The target was ribosomal RNA large subunit methyltransferase H.

Target sequence: MRLTVIAIGKLKQGPERELAERYRGRFDDLGRKLGFRGLDIHEIAESRARDAAGRMAEEAAAIAALIAEGSSLVTLDERGKSVDSAAFAAQLGRWRDESVPGTIFVIGGADGLLPELRRKAKLCLSFGAATWPHQMVRVMLLEQIYRAATILAGHPYHRA

Starting minibinder sequence: SAEELKIMFEGYRKYMREEFEKFKKNPNIKQYPTDEEFEYDMKLLYQFYKKLLKEIEERERKQ

The predicted pose of the binder on its target:
Amino acid sequence: MRLTVIAIGKLKQGPERELAERYRGRFDDLGRKLGFRGLDIHEIAESRARDAAGRMAEEAAAIAALIAEGSSLVTLDERGKSVDSAAFAAQLGRWRDESVPGTIFVIGGADGLLPELRRKAKLCLSFGAATWPHQMVRVMLLEQIYRAATILAGHPYHRA
Amino acid sequence: SAEELKIMFEGYRKYMREEFEKFKKNPNIKQYPTDEEFEYDMKLLYQFYKKLLKEIEERERKQ
Repeated sequence: MRLTVIAIGKLKQGPERELAERYRGRFDDLGRKLGFRGLDIHEIAESRARDAAGRMAEEAAAIAALIAEGSSLVTLDERGKSVDSAAFAAQLGRWRDESVPGTIFVIGGADGLLPELRRKAKLCLSFGAATWPHQMVRVMLLEQIYRAATILAGHPYHRA
Repeated sequence: SAEELKIMFEGYRKYMREEFEKFKKNPNIKQYPTDEEFEYDMKLLYQFYKKLLKEIEERERKQ
């Protein structure tokens, strides 16, 4: 199963970009032993449409074009469930065991994600009620993905 | 605000250190980063916090 993070906005060169790459690389290395085919990050430029609705619609269309058929969609949104690392690891393990071709994580821009996209998600996650900058949401997500791999490596899915 | 950002990052840094110490003690978790790797990750996190703080301060100065 391949993992993809689709993020609105580019990380400029800096500590947050380096940190994100460190977590991504650790997952790539460990995940191959666990039946994952890699973790990729796709950046989409923020829309320049005049209003928030137009920007959200353009960004949603660009995201949709990157979603492979049969993939599990995960959205990051303040209104989502708080991340539980054990539960998150178990869910990734189940999708891997079900031979889901990909899991796609979506981080919206400053205007958020179009509700239609959120409704298509198998899972909606949150990093709490605080409004984190989108760059930090990316770092936090990548760390949780890596952490999930460490949990799966130490505690295989059928652990009874 | 700058104060909100400080509170958020201090909380997250504390959370990350607590989780790292728990994971080191857990025999079921085998591929956790080394102490050196973890400390470098936290250094990058602090540098990112400082970058964001500078941006907030610049924005407030222009008001």

All structures and effects described here came from computational prediction and may not reflect real binding.

## Design 1: F23L+F48H

The F23L+F48H replacements were predicted to be neutral with respect to affinity. Binder L23 lost the phenylalanine's contact with target R147. Binder H48 gave up target P15 but stayed against E16, Q135 and M136, adding a hydrogen bond to the Q135 backbone. These changes may have balanced out, and the starting sequence remained the current lead.

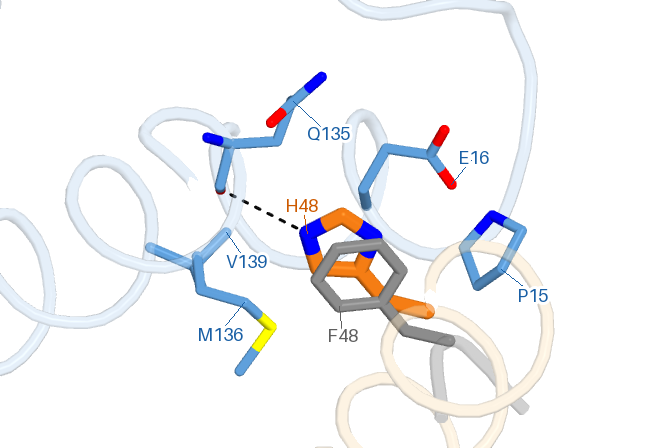
F48H beside target P15, E16, Q135 and M136, with the old side chain gray, the new one orange and target residues blue. Here and below, any dashes link polar atoms that lie close in one sampled model; the text follows the consensus of the predictions, so the two can differ.

## Design 2: E19W+F48K

Here E19W+F48K was examined, and predicted binding was greatly diminished. No reliable binding arrangement emerged. The pair removed the salt bridge from binder E19 to target R147 and put a charge where a ring had covered target M136. Either could have been costly.

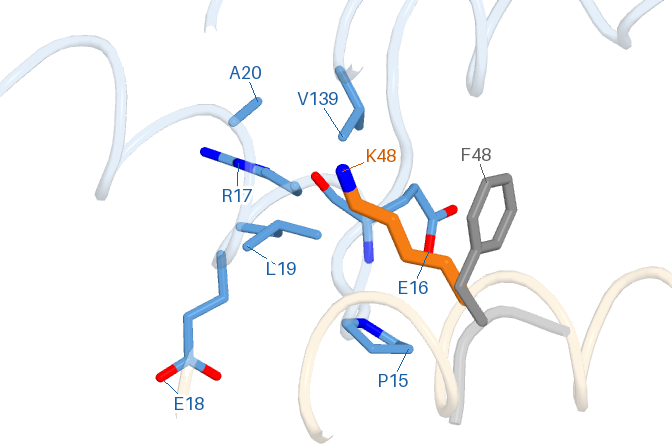
F48K laid onto the earlier design's pose, near target P15, E16, L19 and V139.

## Design 3: Y40D+Q47P

For the Y40D+Q47P variant, the computed verdict was an impaired binder. Binder Y40 had lain against target E18 and R22 and hydrogen-bonded to E18, whereas D40 made only a backbone-mediated hydrogen bond with R22. Binder P47 still touched target P15, but proline may have strained the second helix.

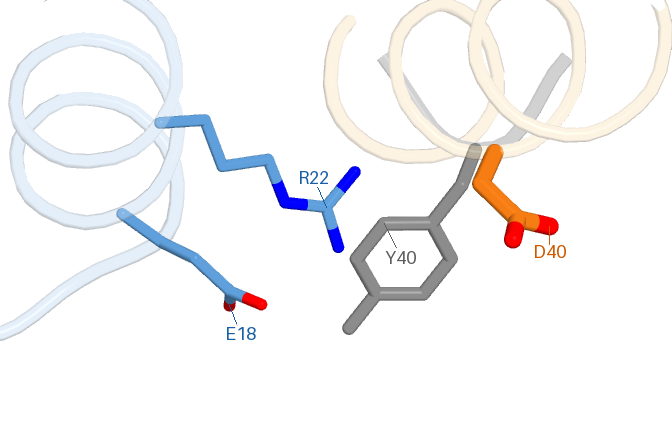
Y40D with target E18 and R22.

## Design 4: N28Q+L44I

The model suggested that N28Q+L44I hindered recognition of the target. In the binder's loop, Q28 lost the backbone hydrogen bond to target G154. Binder I44 met the same target residues as leucine had (P15, E18 and L19), yet neighboring Y40 slipped off E18. The hydrogen bond from binder Y15 to target R147 also disappeared, suggesting a wider shift.

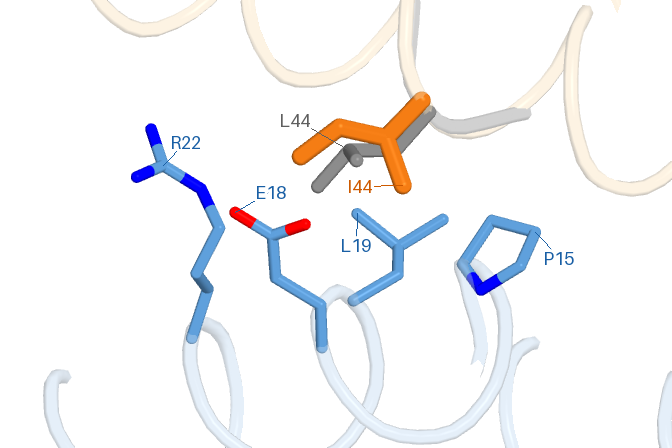
L44I with target P15, E18, L19 and R22.

## Design 5: N28Y+D41Q

Computationally, the binder carrying N28Y+D41Q bound very unfavorably compared with the current lead. Binder D41 had formed salt bridges with target R22 and R26. Uncharged Q41 instead lay against target W132 and M140 in a different pose, and binder Y28 lost the bond to target G154. The aspartate may have helped orient the binder.

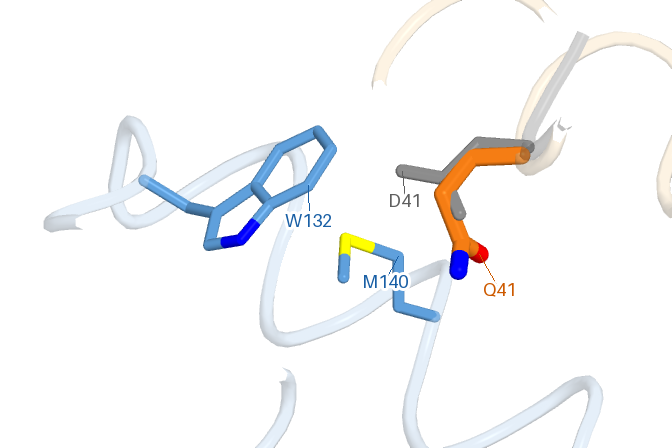
D41Q with target W132 and M140, the old binder laid onto the new pose.

## Design 6: L5F+K30V

L5F+K30V seemed to help predicted binding. Neither original residue had made lasting contact with the target. In the binder's first helix, F5 now reached target W132, P133 and M136, a nonpolar patch suited to an aromatic ring. In the loop, V30 settled against target A153. Either contact could explain the gain, and this design became the current lead.

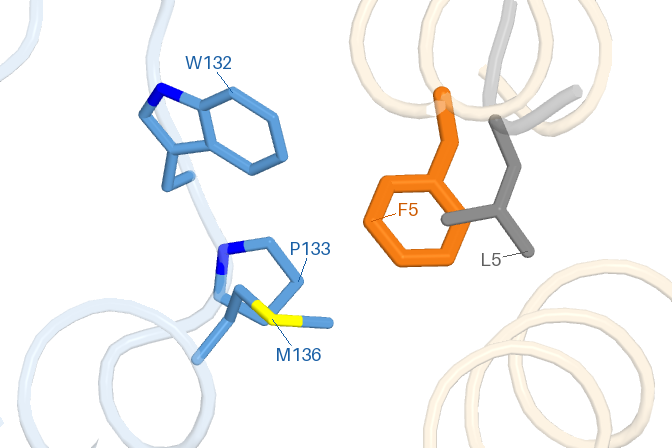
L5F with target W132, P133 and M136.

## Design 7: F23M+K62R

The F23M+K62R replacements were expected to leave affinity about the same. Binder M23 lost the ring's contacts with target R147 and I151, and binder Y32 left target T150. Position 62 engaged the target with neither side chain. The contacts did not explain why these losses cost so little, and the lead was unchanged.

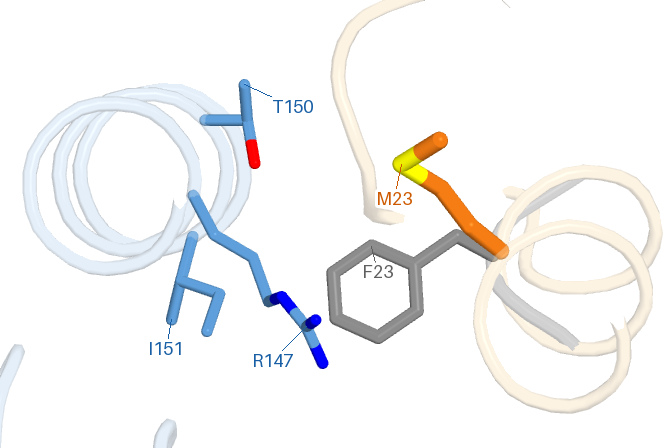
F23M with target R147, T150 and I151.

## Design 8: F23M+Y32P

When F23M+Y32P was examined, predicted binding was enhanced. This time binder M23 rested against target R147 and T150. Binder P32 traded the tyrosine's contact with target T150 for a glancing one with Y146. Meanwhile, binder V30 gained a backbone hydrogen bond with T150, and binder D41 reached target Y23.

Because F23M had brought no gain in design 7, the proline probably mattered, perhaps by shaping the loop together with M23. This design became the current lead, carrying L5F+F23M+K30V+Y32P.

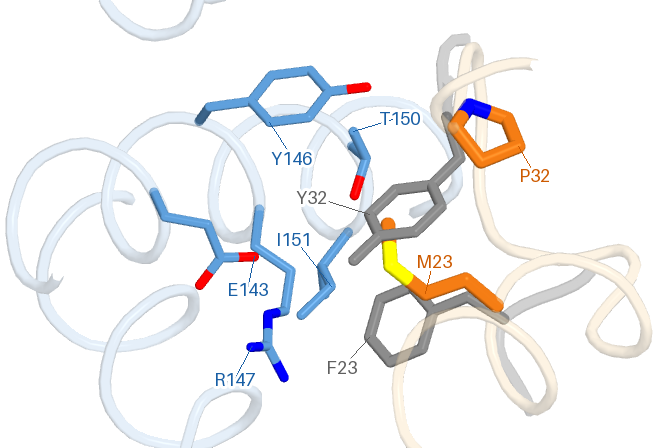
F23M+Y32P with target Y146, R147, T150 and I151.

## Design 9: E37R+D41L

The predicted verdict on E37R+D41L was a severely impaired binder, and no dependable complex was obtained. Leucine could not reproduce the salt bridges from binder D41 to target R22 and R26. Binder R37 also introduced a positive charge near those arginines, which may have compounded the loss.

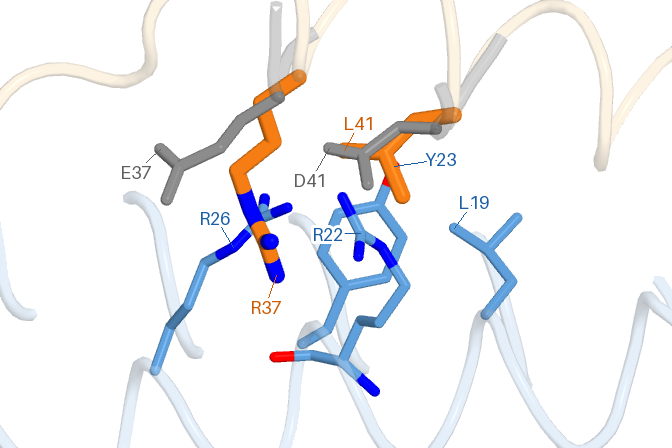
E37R+D41L laid onto the earlier design's pose, near target L19, R22, Y23 and R26.

## Design 10: E37M+E55R

The model suggested that E37M+E55R had little effect on recognition. Binder M37 kept the backbone-mediated hydrogen bond with target R22 and added contact with R26, so an acid appeared unnecessary there. Binder R55, at a previously unengaged position, brought a like charge near target K12. The current lead was kept.

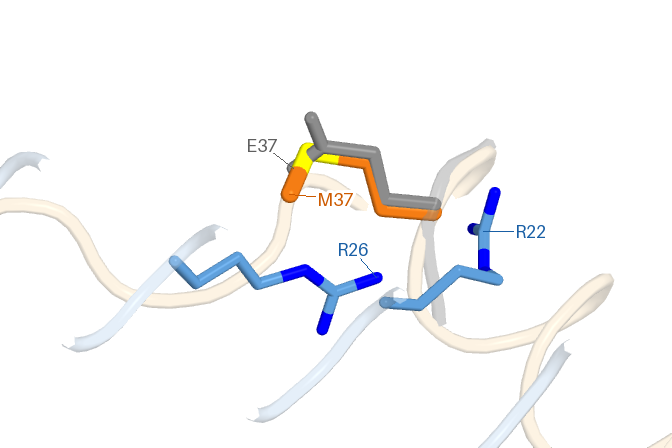
E37M with target R22 and R26.

## Design 11: E19K+D41Y

In the calculations, E19K+D41Y bound far less favorably than the current lead, and its placement was uncertain. Binder K19 reversed the charge facing target R147, while Y41 removed the acid facing target R22 and R26. Losing salt bridges from both helices was a likely cause.

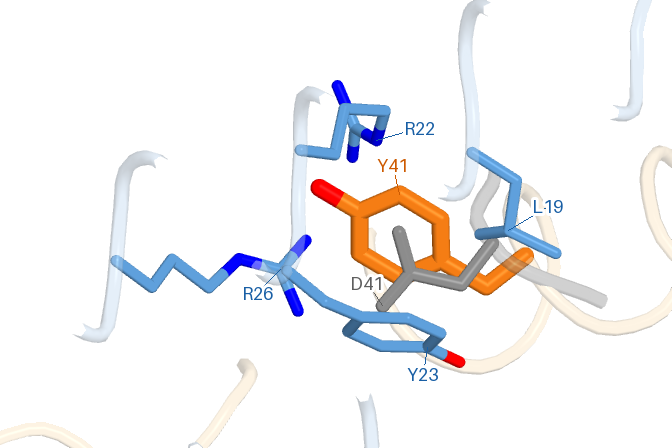
D41Y laid onto the earlier design's pose, near target L19, R22, Y23 and R26.

## Design 12: F9I+P32N

F9I+P32N appeared to hurt predicted binding badly. Binder I9 retained target M136 and added W132, while N32 grazed target Y146 as proline had. However, binder V30 lost its backbone bond to target T150, binder I29 moved from target I151 to T150, and binder D41 left target Y23. A rearranged loop was plausible, although these changes did not clearly explain so large a drop.

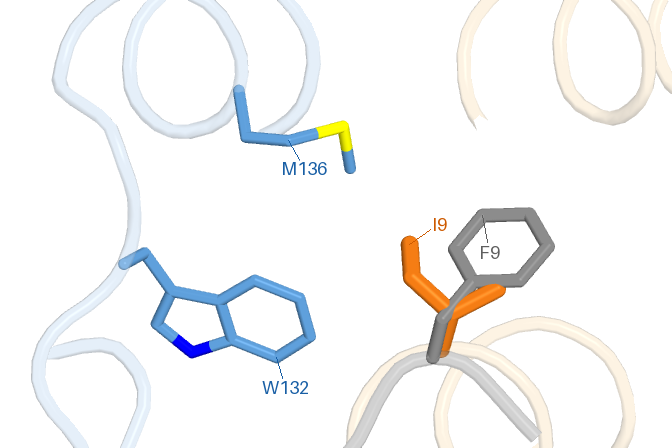
F9I with target W132 and M136.

## Design 13: Y12F+P32Y

The Y12F+P32Y replacements reduced predicted affinity. Binder F12 preserved the tyrosine's contacts with target W132 and M140, and Y32 only brushed target Y146. The backbone bond from binder V30 to target T150 vanished again, as did binder M23's contact with R147 and I29's with I151. This supported a loop-shaping role for proline, without excluding a cost from Y12F.

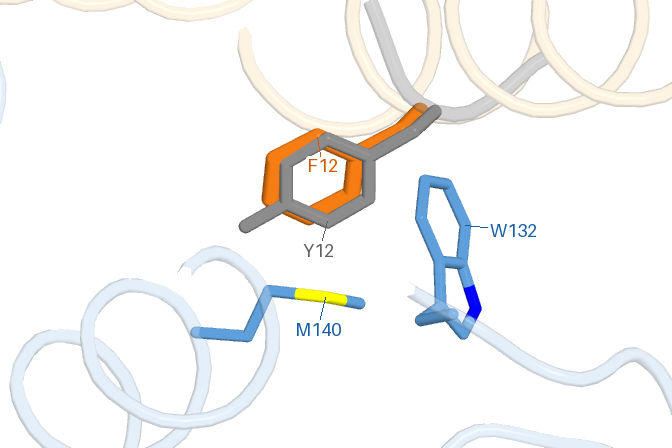
Y12F with target W132 and M140.

## Design 14: P33G+L45F

With P33G+L45F, modelled binding was diminished. Binder F45 extended beyond target L19 to Y23, M136 and V139, but G33 kept little of the proline's contact with target Y146. Binder M23, Q31 and E37 lost interactions with target R147, L30 and R22, respectively. Glycine may have loosened the loop, or the larger ring may have displaced the binder.

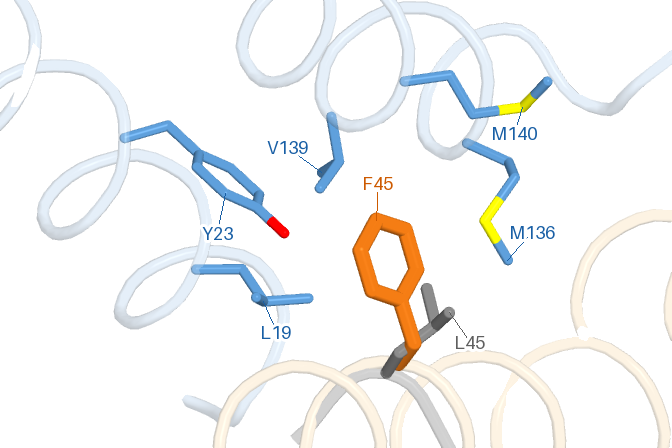
L45F with target L19, Y23, M136 and V139.

## Design 15: E19Y+Q31S

The E19Y+Q31S variant was predicted to be an impaired binder. Binder Y19 stayed against target R147 and hydrogen-bonded to T150, but could not form the salt bridge. The shorter binder S31 lost both the contact with target L30 and the backbone-mediated hydrogen bond with Y146. The new tyrosine bond apparently did not make up for these losses.

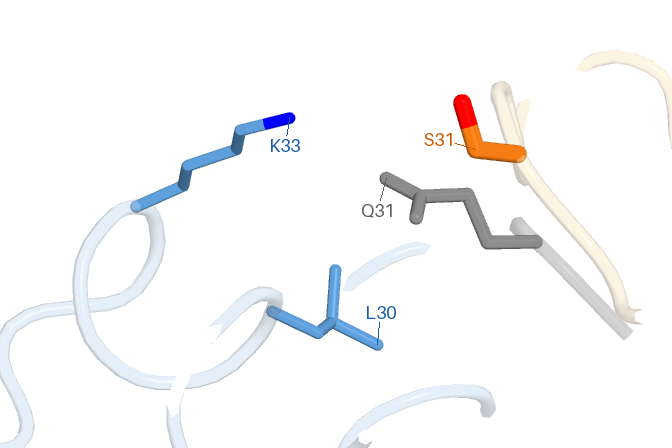
Q31S with target L30 and K33.

## Design 16: Y12M+K51F

According to the model, Y12M+K51F hindered recognition. Binder M12 kept target W132 and M140 and added M136. Binder F51 touched target K12 but gave up the lysine's contact with P15 and salt bridge with E16. Binder Y15 also lost its hydrogen bonds to target Q144 and R147. These polar losses probably outweighed the extra packing.

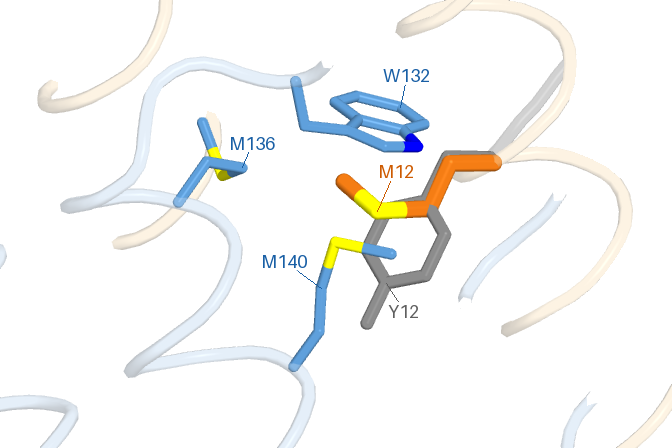
Y12M with target W132, M136 and M140.

## The overall lead

Design 8, carrying L5F+F23M+K30V+Y32P, was the best overall and was predicted to bind far better than the starting sequence, with a confidently modelled interface.

Final sequence: SAEEFKIMFEGYRKYMREEFEKMKKNPNIVQPPTDEEFEYDMKLLYQFYKKLLKEIEERERKQ

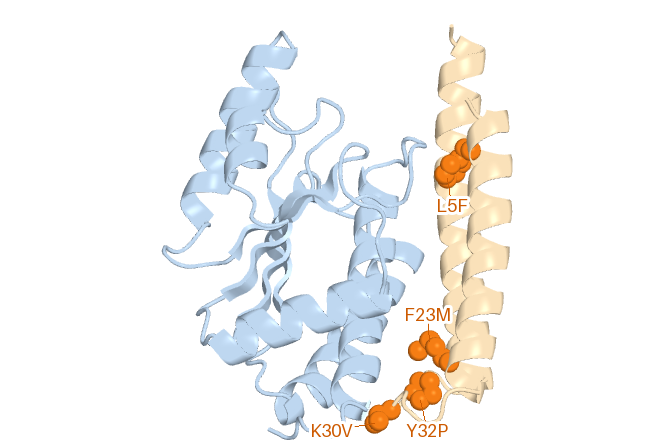
The final complex, with the target pale blue, the binder pale orange and side chains that differ from the start as orange spheres.

## What the target wanted

Because replacements came in pairs, individual preferences remained inferences. The predictions favored nonpolar or aromatic binder side chains (F5, M8, F9, Y12, F48 and L52) over the target surface around W132, P133, M136 and M140, with L44 and L45 against target L19.

They also favored complementary charges: binder D41 facing target R22 and R26, E19 facing R147, and K51 facing E16. Binder Y15 supplied hydrogen bonds to target Q144 and R147, and Y40 to E18. Near target Y146, T150 and A153, the preferred binder had M23 and a loop containing V30, Q31, P32 and P33, with the prolines probably positioning the backbone.

Binder positions 37, 55 and 62 tolerated the neutral-ranking pairs tried there, as did 48 with histidine. The predictions argued against removing the salt bridges, especially at 19 and 41, against replacing the loop prolines, and against adding side-chain contacts at the expense of existing hydrogen bonds.